Scientist: The target is an acyl-CoA thioesterase from Actinomycetota, possibly just one domain of it: MVAPRDDGNTGGGGSPASIVVQRRIEWPDTDASGMYHNTAAFRFIEVAETALLDRLGFVHAIYGRHPRVHLEADFLRPLRFRDMVDIHLTVENVGRTSVTYAFEMRSENEVAVRGRAVAVLLSEAGGKPVPWPEEHRRRLLTAGPQRGERLAEA

The starting binder is this nanobody, numbered sequentially along its chain: QVQLVESGGGLVQAGDSLRLACAASGITLSDYYIGWFRQAPGKEREYIARITRKGGNTYYADSVKGRYTISRDNAKNTAYLQMNSLKPEDTANYYCAAEDWPVTLTKPSDYKYWGQGTQVTVSS

The predicted pose of the binder on its target:
């Protein structure tokens, strides 16, 4: 799940929105054994989601109204202090009031963590679920790969 | 400024071995994928090998598989290409390249930093 496949359909529009964000495993991200703490994955996924929504132009419009309601992850390979991790986040589905992201955290070209996250759009903080505005829905479904977020700046 | 400097090239006989080094300055090489390419006179640059940031995975073009080994010593900010069983057709200018973005990395256009090259000439 690195980049959307283009199977030759040019009449239907773009591919689902996606982004790659880089992070380094730092001391607070590890457990007592020096290995990546499982819960840090969820924080990295939030970073990727925020970056994606910012690229799509509506992160501020939904700030405080977009709670995550489901997270799941498989932890497939260890990650260690100072490892560089590429976090791949892709819109998998957009429901009436929800969005589902598929994500992978990769190191050394291997998938270390794989999972899904579901968020719901509310009318206001603590409010009721509301439909995605059509323009936002369209961008989530068709905007394709977005400019990534690099960590290692020279 | 970022520099990649290849060294270790020279003239050798068929069957010999040679080790190239790529020393980096201006970047922390452990944040980068490293690739090696070569270019014979009149030909396009040919992908040879690449290595992940920590050396967890290495990949090789079919033309050199089994004969070349890519490696890195991140403490020395240096990557290496060990070339064994050299043939006259391995004669080329050899280039190292670096990129921090996770693409396929088998094309010259995939890499942002390049060395100036070191010549390897293999005589019969």
């Amino acid at each position: 799940m690195v980049a959307p496949r283009d199977d030759g359909n040019t009449g239907g529009g773009g591919s689902p929105a996606s982004i790659v964000v880089q992070r380094r495993i730092e001391w607070p991200d590890t457990d007592a054994s020096g290995m990546y703490h499982n819960t840090a994955a969820f924080r990295f996924i939030e970073v990727a989601e925020t970056a994606l929504l910012d690229r799509l132009g509506f992160v501020h419009a939904i700030y405080g109204r977009h709670p995550r309601v489901h997270l799941e992850a498989d932890f497939l390979r260890p990650l260690r202090f100072r490892d560089m991790v590429d976090i791949h986040l892709t819109v998998e589905n957009v429901g009436r009031t929800s969005v589902t992201y598929a994500f992978e955290m990769r190191s050394e070209n291997e998938v270390a963590v794989r999972g899904r996250a579901v968020a719901v759009l509310l009318s206001e903080a603590g409010g009721k679920p509301v439909p995605w505005p059509e323009e936002h829905r369209r961008r989530l479904l068709t905007a394709g790969p977005q400019r990534g977020e690099r960590l290692a700046e020279a | 400024q970022v520099q990649l400097v290849e060294s270790g090239g020279g003239l050798v006989q068929a069957g010999d071995s040679l080790r190239l080094a790529c020393a980096a300055s201006g970047i922390t090489l452990s944040d980068y994928y490293i690739g090696w390419f070569r270019q014979a006179p009149g030909k396009e640059r040919e992908y040879i090998a690449r290595i992940t940031r920590k050396g967890g995975n290495t990949y090789y073009a079919d033309s050199v598989k089994g004969r070349y080994t890519i490696s890195r010593d991140n403490a020395k900010n240096t990557a290496y290409l060990q070339m064994n069983s050299l043939k006259p057709e391995d004669t080329a200018n050899y280039y190292c390249a670096a990129e921090d973005w996770p693409v396929t990395l088998t094309k010259p256009s995939d890499y942002k930093y390049w060395g100036q090259g070191t010549q390897v000439t293999v005589s019969s």

Colleague: All the structures and binding outcomes here are computed, not measured.

Scientist: The first step is Y59V, in the binder's CDR2. How does it fare?

Colleague: It comes out behind the starting design in the prediction. Y59 hydrogen bonds to N109 in a target loop, and valine is shorter and has no hydroxyl. Losing that bond may be the cost, though the variant's placement is too uncertain to tell. The starting design stays as the current lead.

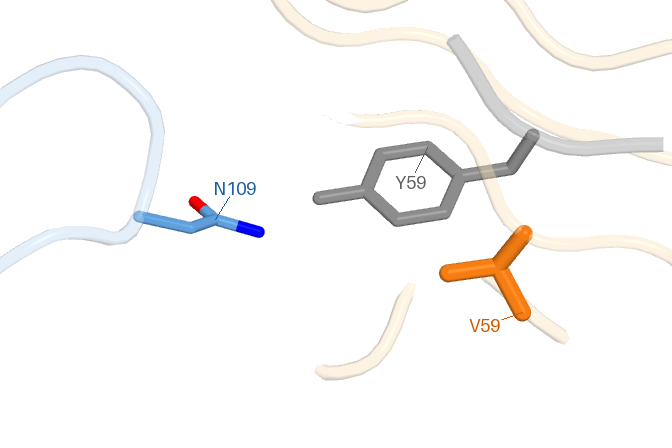
Y59V beside target N109, with the old side chain in gray, the new one in orange and target residues in blue. Only one of the repeated predictions is pictured each time, with dashes for its possible hydrogen bonds; the discussion ignores those that don't recur across predictions.

Scientist: What about K54R in CDR2 together with K112R in CDR3?

Colleague: The calculation favors the pair, and it becomes the current lead. R54 keeps the lysine's salt bridge to target D83 and its backbone hydrogen bond to target E108, while also bonding to the backbone of target R82. Arginine's broad, branched tip suits such bonding. R112 still sits near the like charge of target R150 but now rests against it, as does binder D100. Either swap could be responsible.

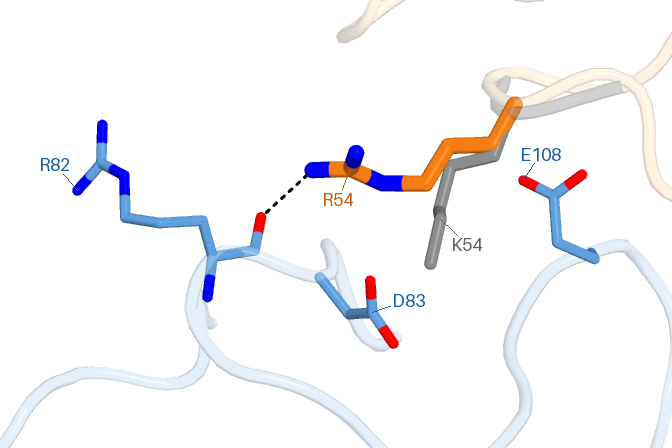
K54R with target R82, D83 and E108.

Scientist: Next come T52H and G55L, both in CDR2.

Colleague: That variant underperforms badly in silico, so we drop it. In the current lead, T52 hydrogen bonds to target E108 and nestles against it and N109, while G55 bonds to E108 through its backbone. The variant has no reliable placement. Larger side chains may crowd this loop, or the turn may need glycine's flexibility.

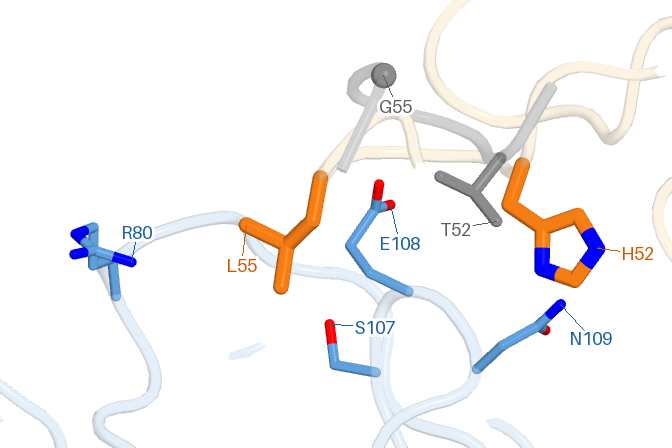
T52H and G55L laid onto the earlier design's pose, near target S107, E108 and N109.

Scientist: And G56K in CDR2, with Y113W in CDR3?

Colleague: They come out ahead in the prediction, and both carry forward. K56 preserves the glycine's backbone bond to target E108, lies along E108 and E110, and forms a salt bridge with E110. A positive charge plausibly suits this acidic loop, even with target R77 nearby. W113 grazes target A154, where tyrosine had no lasting contact, and binder D31 settles against target A152. The lysine is the easier explanation, but this step doesn't isolate it.

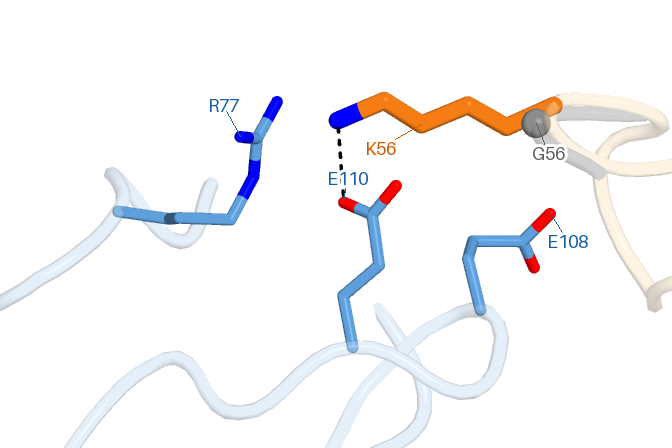
G56K with target R77, E108 and E110.

Scientist: Suppose G55L is paired with T52D.

Colleague: The calculation strongly disfavors that, and we keep neither. No trustworthy pose emerges. Aspartate would put a negative charge where threonine's hydroxyl bonds to target E108, which could repel it. But leucine again replaces the glycine that bonds to E108, so it could account for both this result and the earlier one.

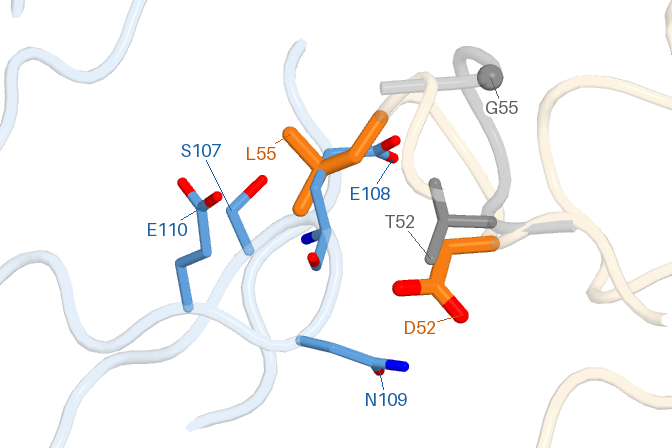
T52D and G55L laid onto the earlier design's pose, near target E108, N109 and E110.

Scientist: What happens with R53E in CDR2 plus E99N in CDR3?

Colleague: The pair lands far behind in the prediction and is set aside. Binder R53 lies against target M84 and forms a salt bridge with D86, while binder E99 forms one with target R150. The swaps reverse the first charge and erase the second. That probably spoils the charge matching, although the variant can't be placed with confidence and the effects can't be separated.

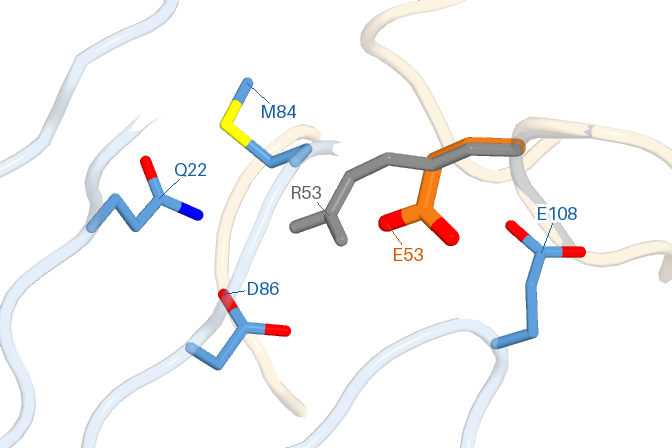
R53E laid onto the earlier design's pose, near target M84, D86 and E108.

Scientist: How about D100S alone, in CDR3?

Colleague: It outperforms the current lead in silico and takes its place. The backbone bond to target Q22 survives, and the salt bridge to target R150 becomes a hydrogen bond. Close contact with R150 and A152 is lost, along with binder D31's touch on A152 and a salt bridge from binder R54 to target E108. Those losses don't explain a gain. Perhaps a small neutral residue is easier to bury, with binder E99 already pairing with R150.

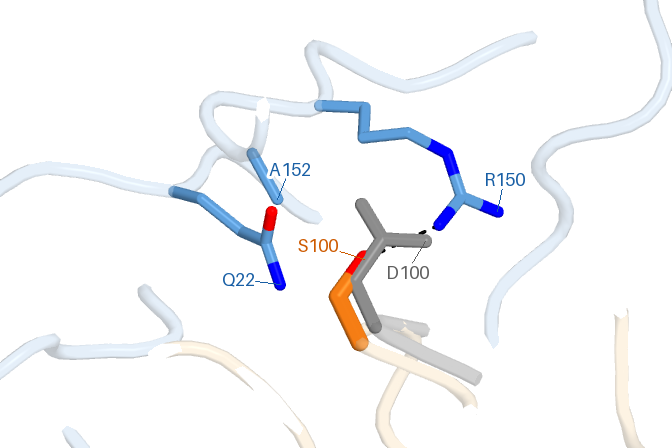
D100S with target Q22, R150 and A152.

Scientist: Back in CDR2, what does R54F do?

Colleague: It is disfavored by the calculation, so R54 stays. Phenylalanine retains the backbone bond to target E108 and still leans on that residue, but the salt bridge and close fit with target D83 disappear. Lysine and arginine both pair with D83, which suggests that charge matters more than bulk here.

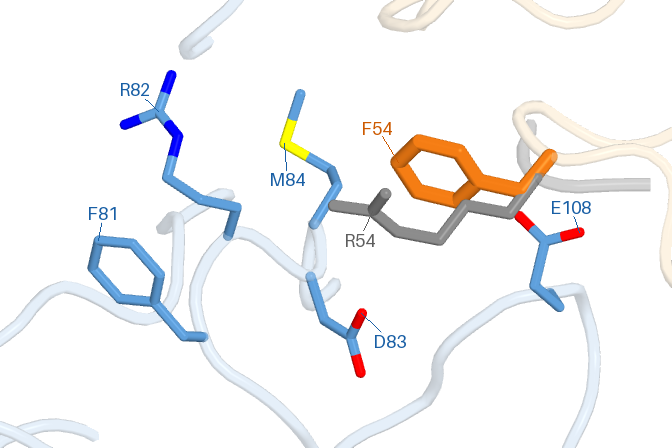
R54F with target R82, D83 and E108.

Scientist: Now take T104A and P108A, both in the binder's CDR3.

Colleague: They come out level in the prediction, leaving the current lead in place. Neither position touches the target consistently, before or after, so trimming them probably removes little that matters to the interface. Binder R54 regains its salt bridge to target E108, with no evident benefit.

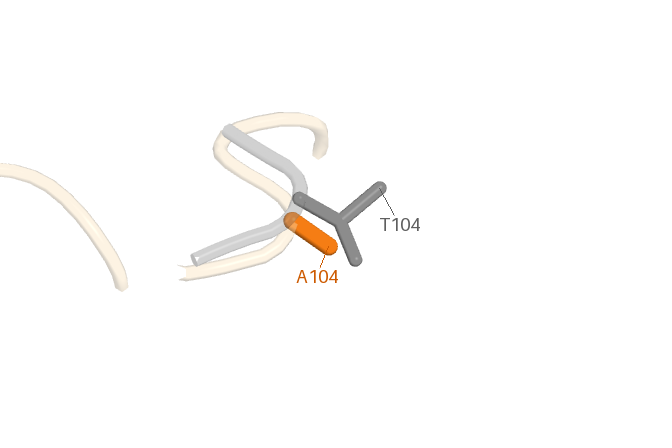
T104A, with no target residue close enough to be drawn.

Scientist: What of Y33Q in CDR1 combined with T52K in CDR2?

Colleague: In silico, that underperforms by a wide margin, and both swaps are discarded. In the current lead, Y33 hydrogen bonds to target N109, and T52 fits against E108 and N109. The model finds no dependable pose for the variant. Lysine might seem a match for E108, but it could be too long for this spot, and losing the tyrosine may contribute too.

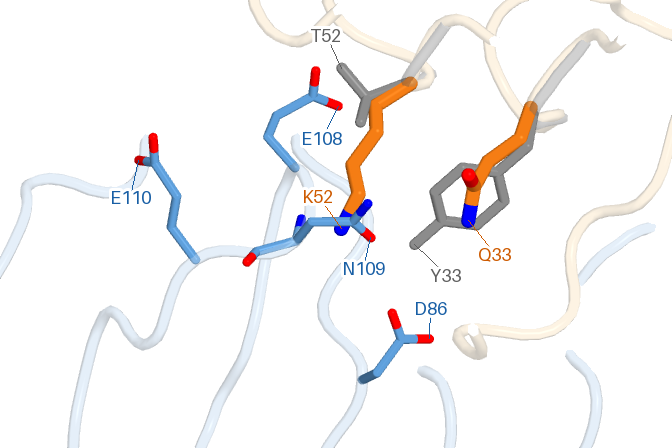
Y33Q and T52K laid onto the earlier design's pose, near target D86, E108 and N109.

Scientist: And if CDR3 takes S100R?

Colleague: The calculation disfavors it heavily, so serine remains. Arginine keeps the backbone bond to target Q22 and reaches target E153, but it loses the hydrogen bond to R150 and brings its charge close to target R24. Binder R54's bridge to target E108 returns without rescuing it. With serine ahead of both aspartate and arginine, this position seems to prefer something small, polar and uncharged.

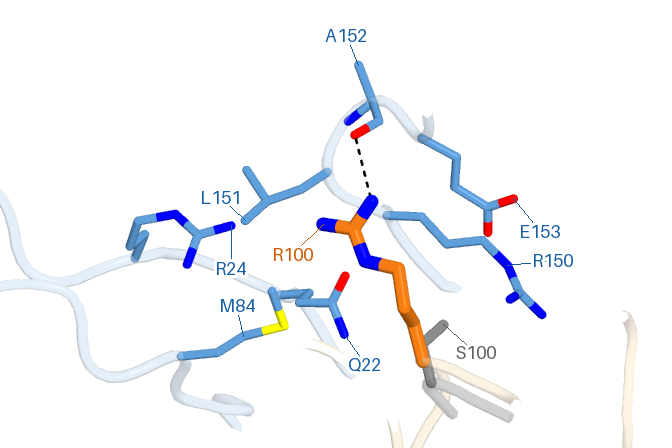
S100R with target Q22, R24, R150 and E153.

Scientist: How does the binder fare with P108A by itself?

Colleague: It neither outperforms nor underperforms in silico, and the proline is kept. Neither side chain makes a lasting contact with the target, and the loop apparently tolerates losing proline's rigidity here.

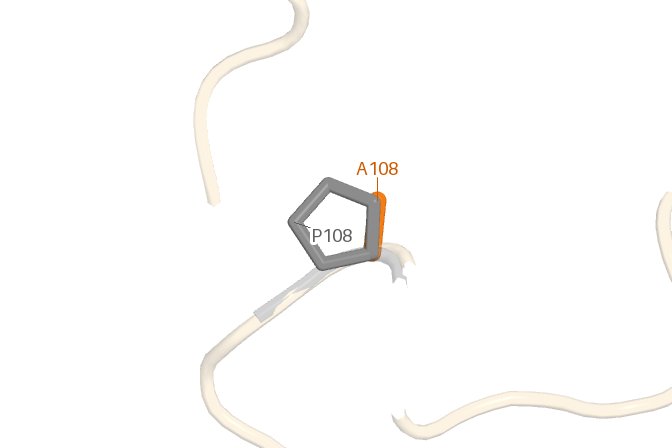
P108A, with no target residue near enough to show.

Scientist: The next step joins Y32R in CDR1 with P102F in CDR3.

Colleague: It comes out far behind in the prediction and isn't adopted. Binder Y32 rests on target A152, and binder P102 on target D86. The variant's position is unresolved, so I can only infer a cause. Arginine adds a charge beside a small nonpolar residue, while phenylalanine adds bulk and frees a backbone that proline constrains. Either could hurt.

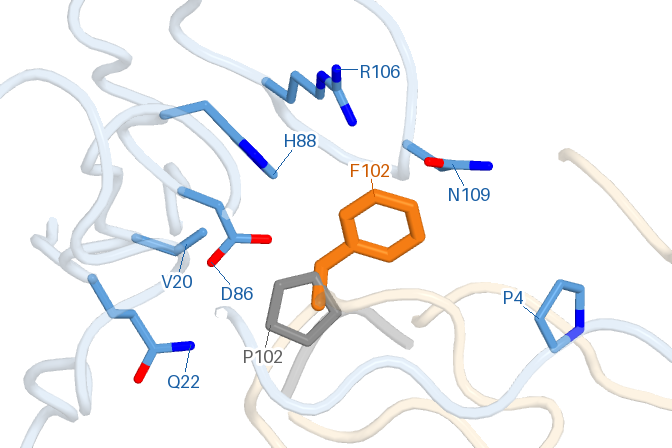
P102F with target V20, Q22, D86 and H88.

Scientist: What about P102M with R112P, both in CDR3?

Colleague: This pair is strongly disfavored by the calculation, so the current lead stands. Methionine keeps the contact with target D86 and extends to V20 and H88, while P112 loses touch with the target, ending the like-charge approach to R150. Binder R54 bridges to target E108 again, but binder Y33 and T52 both let go of target N109. Removing one proline and adding another may reshape the loop, and I can't assign the cost to just one.

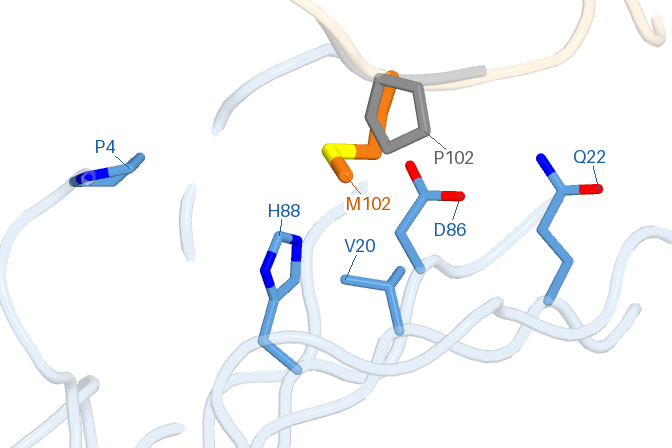
P102M with target V20, D86 and H88.

Scientist: And T104A on its own?

Colleague: The calculation has no real preference, so T104 stays. This CDR3 position has no persistent target contact with either side chain. Elsewhere, binder R54 gains the bridge to target E108 and binder Y33 loses its bond to target N109, with no clear net effect.

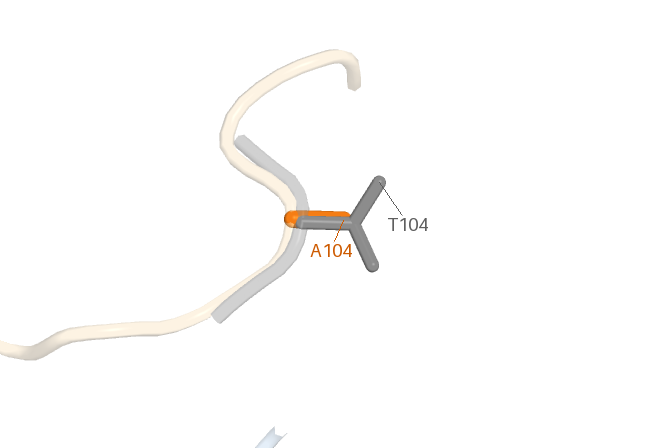
T104A, shown without target residues because none lies close enough.

Scientist: What does T52Y alone do in CDR2?

Colleague: It underperforms severely in silico, and threonine is retained. Tyrosine still touches target E108 and N109 but loses the hydrogen bond to E108. Its neighbors shift too: binder R53 trades its salt bridge with target D86 for one with E108, Y33 releases target N109, and R54 loses its close fit against target D83. This swap isolates position 52, and suggests a snug site for a small hydroxyl-bearing residue. That also fits the histidine, aspartate and lysine variants.

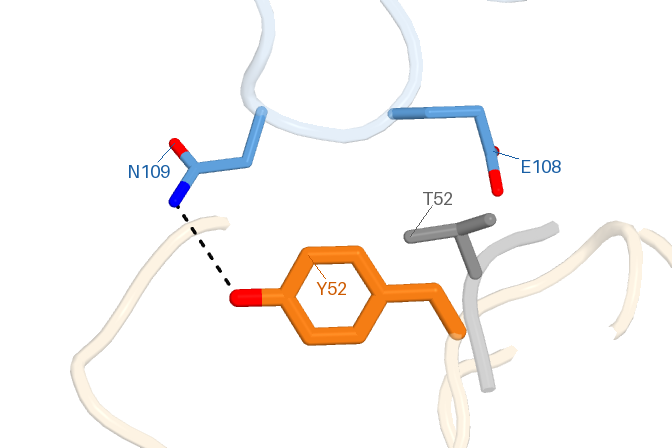
T52Y with target E108 and N109.

Scientist: How about W101Y in CDR3?

Colleague: The prediction puts it far behind, so W101 stays. Tryptophan spreads across target D6, V20, Q22, G148, E149 and R150. Tyrosine adds a hydrogen bond to the backbone of V20 but gives up D6, Q22 and E149. Nearby, binder Y33 bonds to target D86 and P102 reaches target V20, while R54 gains the bridge to target E108 and loosens against D83. The new contacts apparently can't replace the broad surface of tryptophan's ring system.

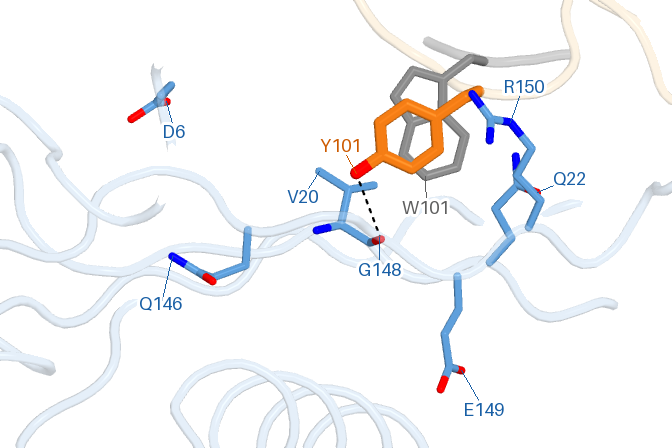
W101Y with target D6, V20, Q22, G148, E149 and R150.

Scientist: And P102F with no accompanying swap?

Colleague: It is sharply disfavored by the calculation, and we keep proline. Like methionine, phenylalanine touches target V20 and H88 as well as D86, so lost contact doesn't explain the result. Proline may hold CDR3 in a shape that presents binder W101 well, or the site may not suit larger residues. Either reading fits all the variants at this position.

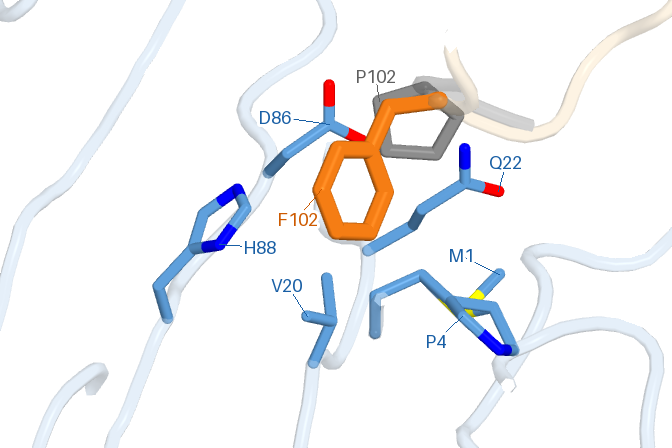
P102F with target V20, D86 and H88.

Scientist: Which design is best overall?

Colleague: The current lead, which carries K54R, G56K, D100S, K112R and Y113W. It comes out far ahead of the start in the prediction, though its modelled interface is only moderately confident and real binding is unknown. Its sequence is: QVQLVESGGGLVQAGDSLRLACAASGITLSDYYIGWFRQAPGKEREYIARITRRGKNTYYADSVKGRYTISRDNAKNTAYLQMNSLKPEDTANYYCAAESWPVTLTKPSDYRWWGQGTQVTVSS

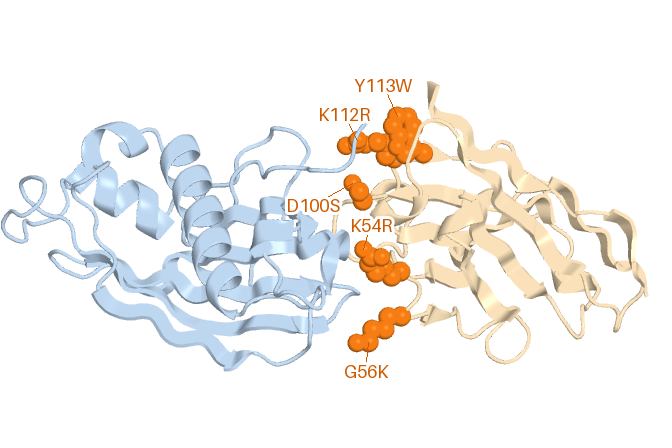
The final complex, with the target in pale blue, the binder in pale orange and the side chains that differ from the start as orange spheres.

Scientist: So what does this target want from a binder?

Colleague: The predictions favor a positively charged CDR2 against the target's acidic residues, with R53 facing D86, R54 facing D83 and K56 facing E110. The binder's backbone from 53 through 56 bonds to target E108. Around it, they favor a small hydroxyl-bearing residue at 52 and tyrosine at 59, bonding to target E108 and N109. Binder N57 also bonds to this loop and D31 pairs with target R24, though neither is varied.

In CDR3, they favor a small neutral polar residue at 100, tryptophan at 101 and proline at 102, beside an E99 that pairs with target R150. Binder positions 104 and 108 tolerate alanine. Support for R112, W113 and K56 comes only from paired swaps, as does the case for keeping Y32, Y33, R53, G55 and E99.

The calculations argue against bulk at 52 or 102, arginine at 100, a smaller ring at 101 and losing the charge at 54. Touching more of the target does not by itself improve predicted binding.